Designing a minibinder against a tail fiber assembly protein

The site on this tail fiber assembly protein poses a problem of mixed chemistry. Along a helix and its adjoining loop, nonpolar side chains sit beside acidic ones, and a binder must cover the former without stripping water from charges it cannot pair.

Target sequence: MKDEAAEKAAQLRQAEETKSRLLQMASEKIAPLQDAVDLGLATDDEKAQLDEWKKYRVLVNRVDTLNPDWPEKPS

Starting binder, 84 residues: SNESPAERFQRRRRELQVKKAGDIRDILKEAVKRAKGYGRINLEDIAYLRNEVVNAIMRGEGRAAIEELAYRVIRERLERAANQ

Co-folded model of the target and the binder:
Amino acid sequence: MKDEAAEKAAQLRQAEETKSRLLQMASEKIAPLQDAVDLGLATDDEKAQLDEWKKYRVLVNRVDTLNPDWPEKPS
Amino acid sequence: SNESPAERFQRRRRELQVKKAGDIRDILKEAVKRAKGYGRINLEDIAYLRNEVVNAIMRGEGRAAIEELAYRVIRERLERAANQ
């Protein structure tokens, strides 16, 4: 009984850590692409990459850490 | 609490980029505008410029000094590329 609660707490912490790490990674990918767009220097491909990473970030942010289902990273 | 010095540095760096987002954007924009005639600016150039600007803010450099640093950094990078 006590170890079941500890296991669920550990699983939740792991999912929260994963979510934080993926959000951080997505933000690092988005920053230079967003700068390129804001500066009027982005190519069409870079604009598309930015959209894909922003969609990914939204999906990661919506993941339920009690039942995690991680989206695939953009290619 | 048990955050390593390296982890604390990276967290402060992330927090600063959020807090100073508008200032950073304005600095990048002015530097790119001043450096336009020296060559084409690609994604790697923009990422490099941002990194140097953020580092200068972290060092506590004044706004005018950071603006001159940003222009010099991107200009020199473009001039080096043009001399290939």
């Amino acid at each position: 009984m006590k170890d079941e609660a500890a296991e669920k707490a550990a699983q939740l912490r792991q999912a929260e850590e994963t979510k934080s790490r993926l959000l951080q990674m997505a933000s690092e990918k988005i920053a230079p692409l967003q700068d390129a767009v804001d500066l009027g220097l982005a190519t069409d491909d870079e604009k598309a990459q930015l959209d894909e990473w922003k969609k990914y970030r939204v999906l990661v942010n919506r993941v339920d850490t009690l039942n995690p289902d991680w989206p695939e990273k953009p290619s | 609490s048990n955050e390593s010095p390296a982890e604390r540095f990276q967290r402060r760096r992330r927090e600063l980029q959020v807090k100073k987002a508008g200032d950073i954007r304005d600095i990048l924009k002015e530097a790119v505008k001043r450096a336009k005639g020296y060559g084409r600016i690609n994604l790697e150039d923009i990422a490099y410029l941002r990194n140097e600007v953020v580092n200068a803010i972290m060092r506590g450099e004044g706004r005018a000094a950071i603006e001159e640093l940003a222009y010099r950094v991107i200009r020199e990078r473009l001039e080096r590329a043009a001399n290939q």

All structures and binding effects here come from a computer model of the interface, not from measurement. Each step mutates the binder and is compared with the reference, the best design so far.

The first step is p.Arg50Tyr, in binder helix 2, where the arginine forms a salt bridge with target Asp35. From what the model says, it likely diminishes binding greatly. No reliable complex emerges, plausibly because neutral tyrosine cannot replace the charge pair.

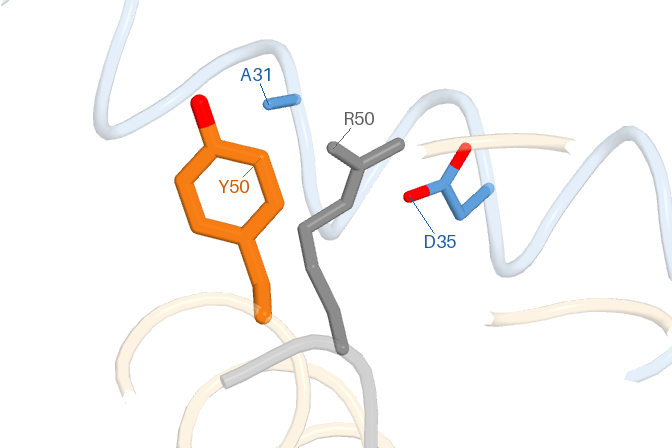
The p.Arg50Tyr mutation beside target Ala31 and Asp35, with the old side chain gray, the new one orange and target residues blue. These views use one predicted model apiece and draw its polar contacts as dashes; the text counts only contacts that most of the models share.

Next comes p.Arg14Trp + p.Leu28Met + p.Arg40Gln + p.Leu43Met. Binder Arg14 hydrogen-bonds to target Gln24, binder Leu43 rests on target Pro32 and Leu33, and the other two only graze the target. In silico, the set should lower affinity sharply. The binder's placement becomes uncertain, and no single mutation can be blamed.

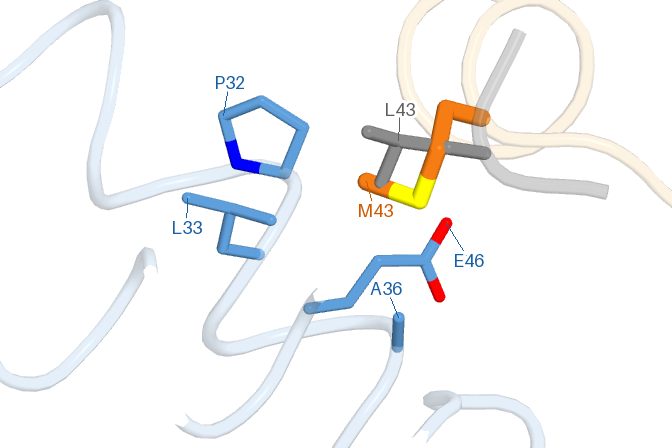
The p.Leu43Met mutation with target Pro32, Leu33, Ala36 and Glu46.

With p.Arg50Asn, a small amide replaces the partner of target Asp35. The bottom line is much poorer predicted binding. The model cannot settle on a bound arrangement, probably because asparagine lacks both the charge and the reach.

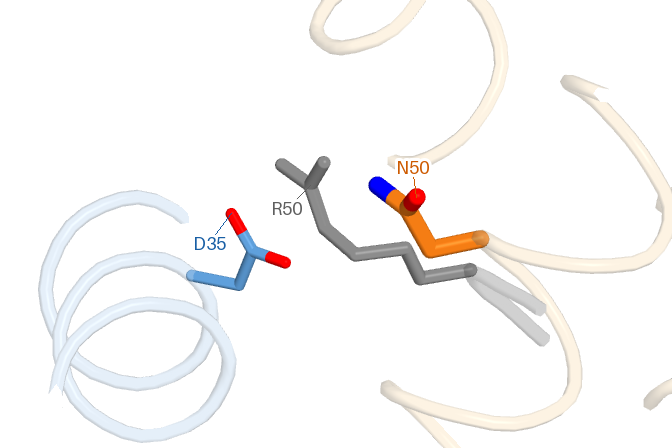
The p.Arg50Asn mutation with target Asp35.

Let's talk about p.Arg14Tyr + p.Lys29Met + p.Val32Tyr + p.Ile46Arg. The first three sit in helix 1, while binder Ile46, in helix 2, nestles among target Asp35, Ala36, Leu39 and Leu41. The set is predicted to hurt binding badly, leaving no trustworthy complex. A charge in that largely nonpolar patch is one possible cause.

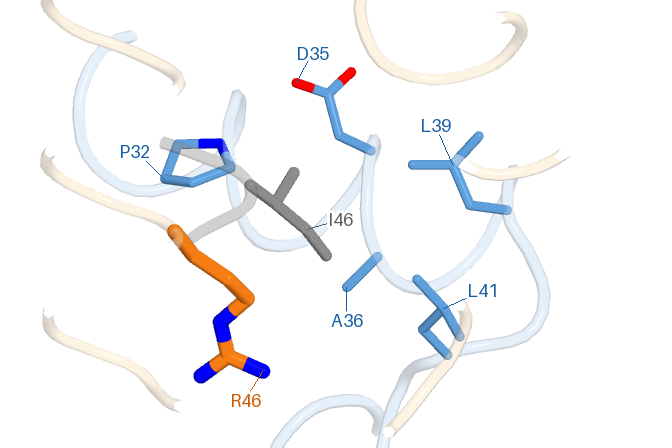
The p.Ile46Arg mutation, overlaid on the reference pose, with target Pro32, Asp35, Ala36, Leu39 and Leu41.

The step p.Arg14Leu + p.Arg25His + p.Lys29Ser + p.Ile46Tyr revisits two of those positions. It also replaces binder Arg25, which pairs with target Asp38, and revisits binder Lys29, which leans on target Leu39. Predicted affinity shows a steep decline from the reference. No dependable contacts can be read, though tyrosine may crowd the space isoleucine fills.

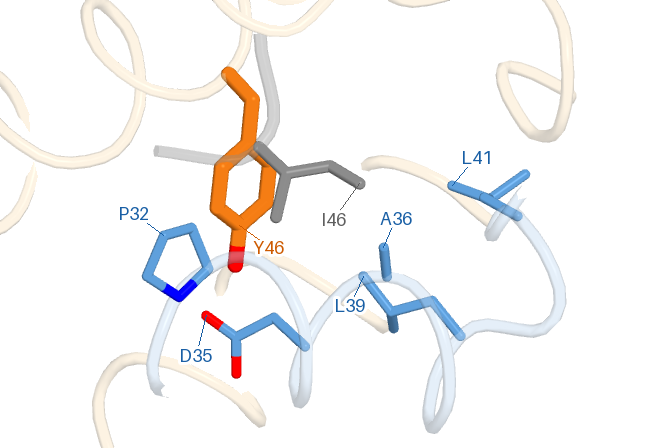
The p.Ile46Tyr mutation, overlaid on the reference pose, with target Pro32, Asp35, Ala36, Leu39 and Leu41.

Now p.Leu43Glu changes only the helix 2 leucine covering target Pro32 and Leu33. By the model's account, it likely weakens binding severely. The binder finds no definite position, suggesting that these nonpolar neighbors cannot compensate a carboxylate for losing its water.

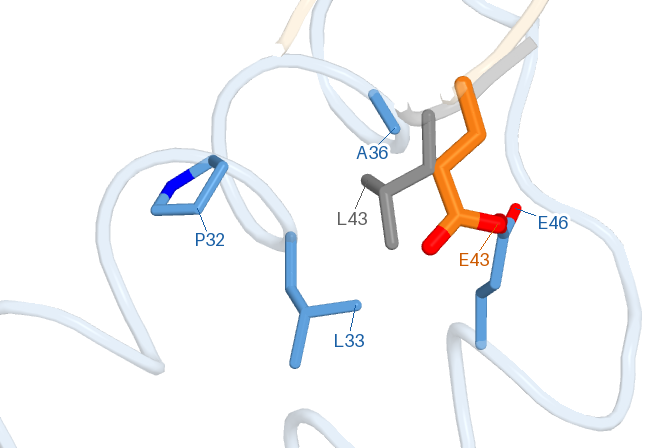
The p.Leu43Glu mutation with target Pro32, Leu33, Ala36 and Glu46.

In the binder loop between helices 1 and 2, p.Arg40Gln replaces a residue that just brushes target Thr43. In silico, it should raise affinity, and it is carried forward into the reference. The glutamine makes no lasting contact, while binder Arg50 gains packing against target Ala31, so the benefit may be indirect.

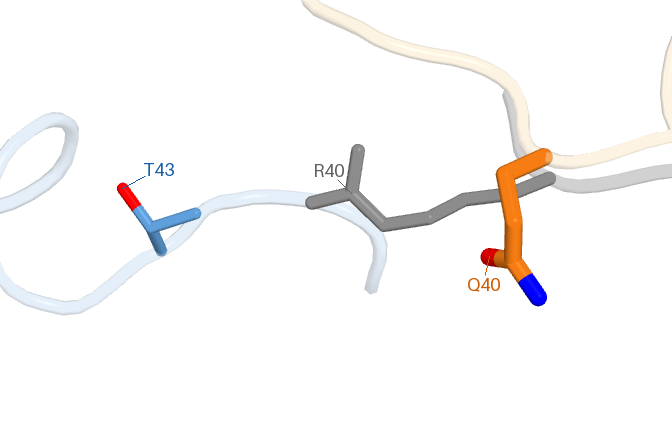
The p.Arg40Gln mutation with target Thr43.

The combination p.Arg14Val + p.Ile41Val + p.Ile46Met + p.Arg50Glu alters residues touching target Gln24, Leu41, Asp35 and their neighbors. The computed bottom line is far poorer binding, with no credible complex. Repulsion between the new glutamate and target Asp35 is a reasonable suspect, though this step does not isolate it.

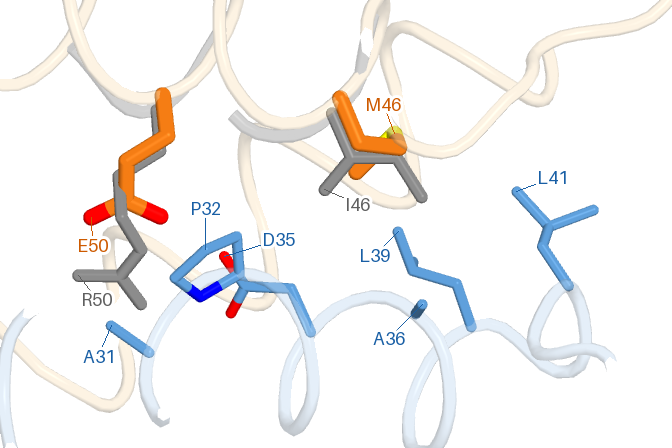
The p.Ile46Met + p.Arg50Glu mutations, overlaid on the reference pose, with target Ala31, Pro32, Asp35, Ala36, Leu39 and Leu41.

Consider p.Val18Arg + p.Ile41Phe + p.Ile46Val + p.Ala47Leu. Binder Val18 has no regular partner, both isoleucines meet target Leu41, and binder Ala47 lies against target Pro32. The set is expected to hurt binding heavily. The docking becomes uncertain, perhaps because resizing three packed side chains spoils their fit even though all stay nonpolar.

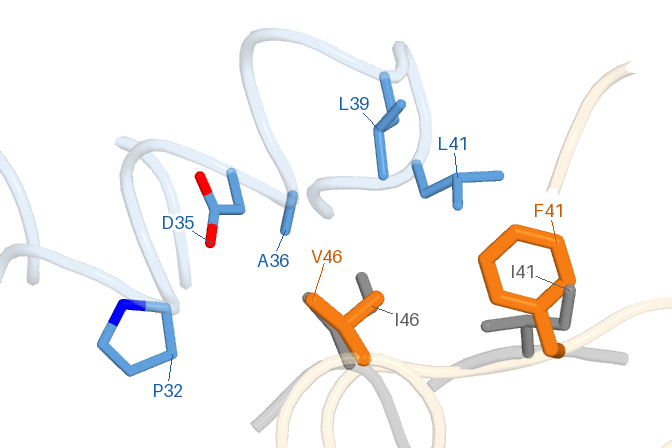
The p.Ile41Phe + p.Ile46Val mutations with target Pro32, Asp35, Ala36, Leu39 and Leu41.

In p.Arg14Met + p.Leu28Phe + p.Ile41Lys + p.Arg50His, binder Leu28 and Arg50 both contact target Asp35, and the others touch target Gln24 and Leu41. Modelled affinity falls far below the reference. Without a reliable structure, loss of the salt bridge is only a likely contributor.

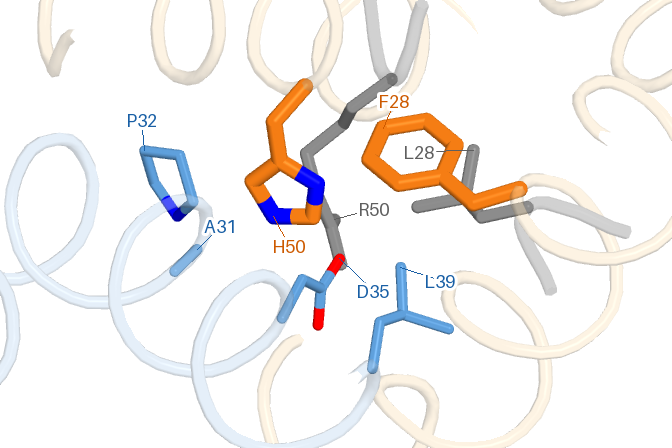
The p.Leu28Phe + p.Arg50His mutations with target Ala31, Pro32, Asp35 and Leu39.

With p.Arg25Lys + p.Leu28Arg + p.Leu43Glu + p.Ile46Thr, the partner of target Asp38 stays basic, while three nonpolar residues over target Pro32, Asp35 and their surroundings turn polar. The model says binding likely drops greatly. It offers no convincing complex, consistent with the effect of p.Leu43Glu alone.

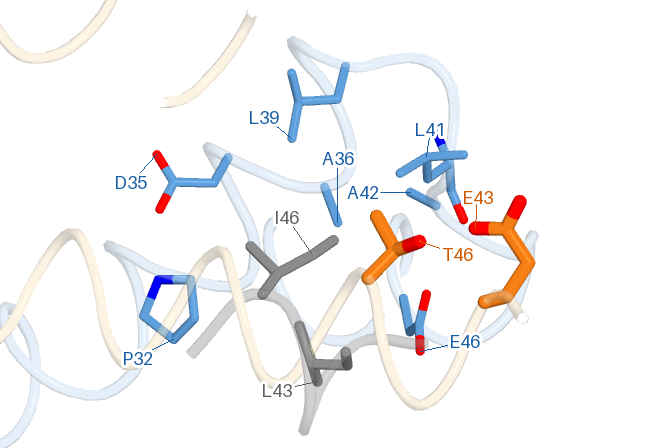
The p.Leu43Glu + p.Ile46Thr mutations, overlaid on the reference pose, with target Pro32, Asp35, Ala36, Leu39, Leu41, Ala42 and Glu46.

By itself, p.Ile41Val shortens the binder loop residue lying on target Leu41. In silico, it should leave affinity about the same, so the reference stands. Valine keeps that contact, which apparently suffices, although binder Ile46 loses its packing against target Leu39.

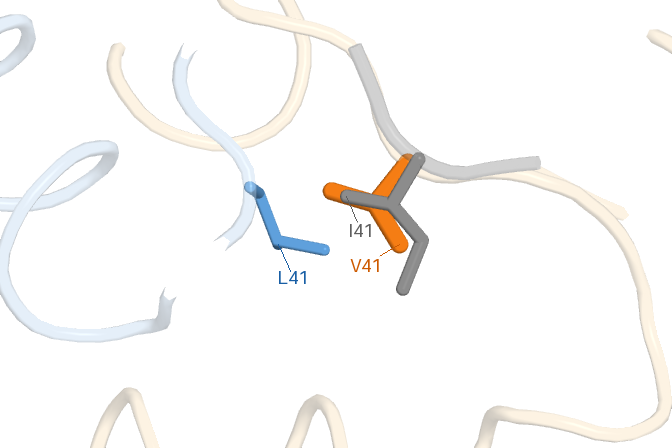
The p.Ile41Val mutation with target Leu41.

In helix 1, p.Lys29Phe replaces the lysine resting on target Leu39. The bottom line is essentially unaffected predicted binding, and lysine stays. Phenylalanine meets the same leucine, as binder Val32 now does, suggesting that this contact depends on hydrocarbon more than on charge.

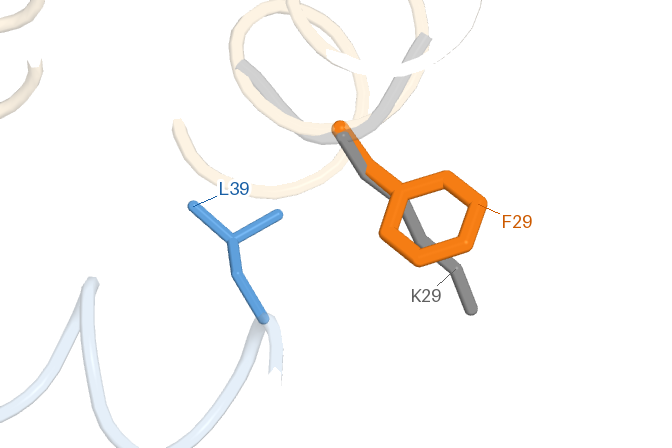
The p.Lys29Phe mutation with target Leu39.

Let's turn to p.Arg50Glu alone, where the arginine touches target Ala31 and pairs with target Asp35. It is predicted to hurt binding severely, and no clear bound pose remains. Like charges presumably repel, but the tyrosine and asparagine results suggest that losing arginine is costly in itself.

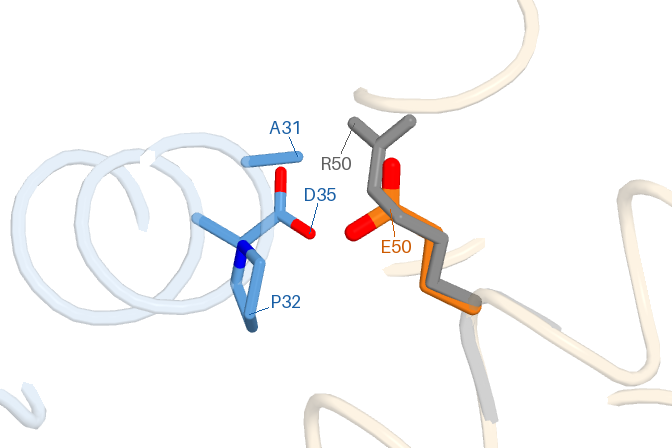
The p.Arg50Glu mutation, overlaid on the reference pose, with target Ala31, Pro32 and Asp35.

Of the residues in p.Lys20Tyr + p.Ala21Arg + p.Ala47Pro + p.Ala65Ser, only binder Ala47 consistently touches the target, at its Pro32. Computed affinity marks a large decline from the reference, with the complex unresolved. Proline lacks a backbone amide hydrogen and may distort helix 2, although the other mutations could contribute.

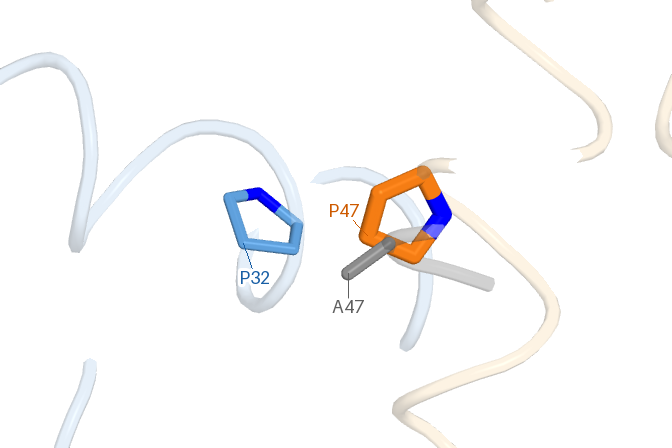
The p.Ala47Pro mutation with target Pro32.

The mutation p.Leu28Val shortens a helix 1 side chain lying against target Asp35. From what the model says, it likely diminishes binding greatly. Valine scarcely reaches the aspartate. Binder Val32 gains target Leu39, but packing is lost between binder Arg25 and target Asp38, and between binder Ile46 and target Asp35 and Leu39. Leucine therefore seems to support its neighbors' fit.

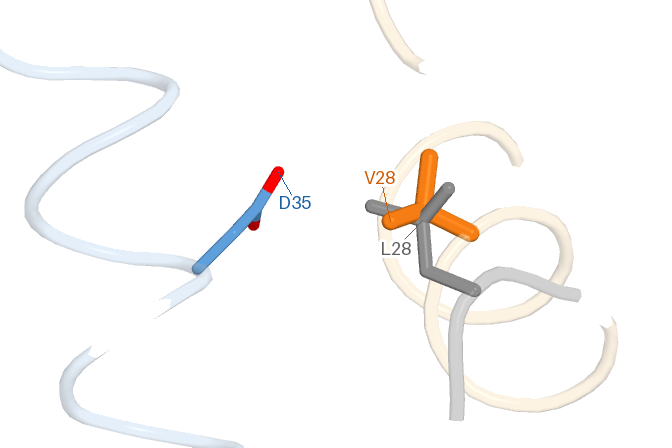
The p.Leu28Val mutation with target Asp35.

Back in the loop, p.Ile41Pro changes the binder residue facing target Leu41. In silico, it should raise affinity, and it joins the reference. Proline preserves the contact, and binder Val32 comes to rest on target Leu39. Since valine here brings no predicted gain, proline's restraint of the backbone is a likelier cause than smaller size.

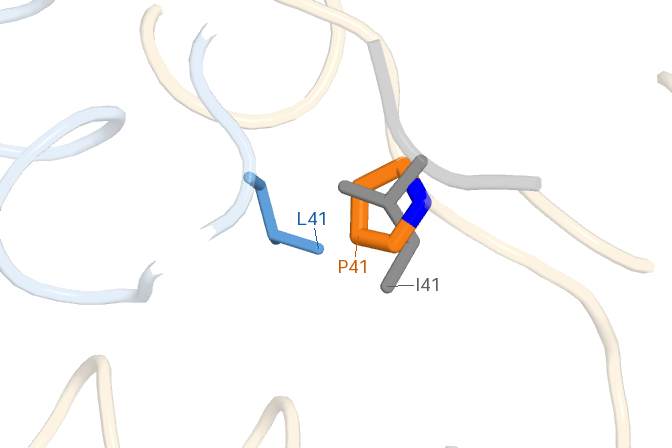
The p.Ile41Pro mutation with target Leu41.

The step p.Lys19Glu + p.Gln40Arg + p.Ile57Leu + p.Met58Ala returns arginine to the loop, where the glutamine by now touches target Leu41. The other three residues have no persistent target contact. The bottom line is improved predicted binding, and all four mutations are kept. The arginine also meets target Leu41, while binder Arg14 loses a hydrogen bond to target Gln24. These contacts do not explain the gain, and no one mutation earns the credit.

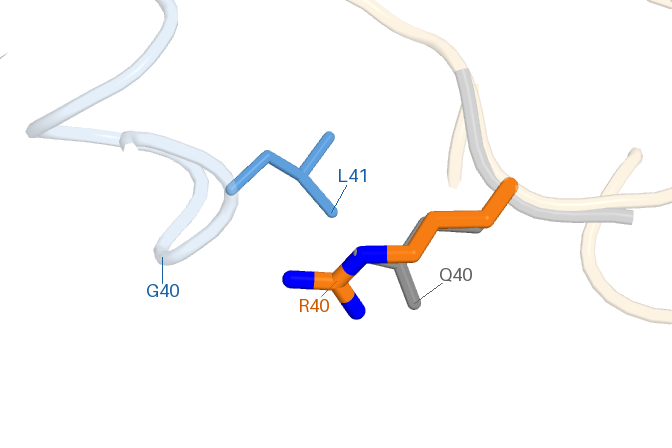
The p.Gln40Arg mutation with target Gly40 and Leu41.

Let's look at p.Arg25Lys, where the helix 1 arginine both lies against target Asp38 and pairs with its charge. It is not expected to change binding appreciably, so the reference stays. Lysine keeps the packing without the salt bridge, suggesting that this bridge adds little.

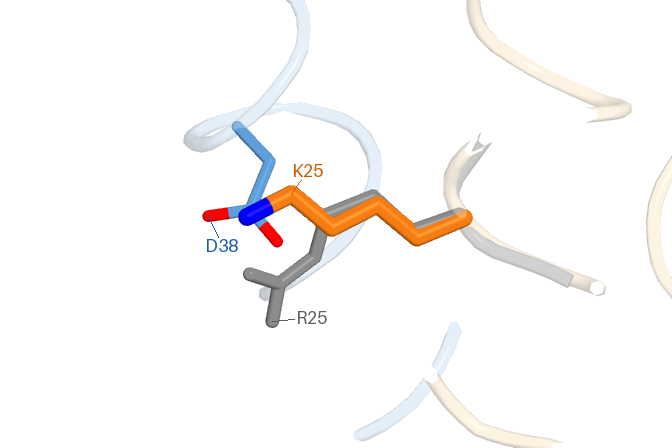
The p.Arg25Lys mutation with target Asp38.

The best design overall carries p.Lys19Glu + p.Ile41Pro + p.Ile57Leu + p.Met58Ala, with binder position 40 back at arginine. It is predicted to bind far better than the start.

Final sequence: SNESPAERFQRRRRELQVEKAGDIRDILKEAVKRAKGYGRPNLEDIAYLRNEVVNALARGEGRAAIEELAYRVIRERLERAANQ

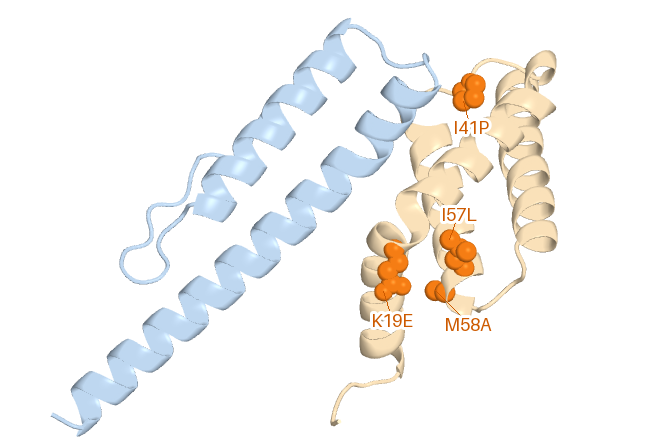
The whole final complex, with the target pale blue, the binder pale orange and side chains that differ from the start as orange spheres.

For this target, the predictions favor a charge pair set within closely fitted nonpolar packing. Binder position 50 needs arginine, among the residues tried, to meet target Asp35. Binder Leu28 lies against that same aspartate, and binder Leu43 covers target Pro32 and Leu33 and touches target Glu46. Binder Ile46 and Ala47 complete the patch, although their preferences are inferred only from combined mutations.

Around this center, the predictions favor proline at binder position 41, against target Leu41. They accept lysine or phenylalanine at binder position 29, and arginine or lysine at 25. They argue against a neutral or acidic residue at binder position 50, a carboxylate at 43 and a shorter, beta-branched side chain at 28. With less certainty, they also discourage polar or bulky replacements at 46 and proline within helix 2.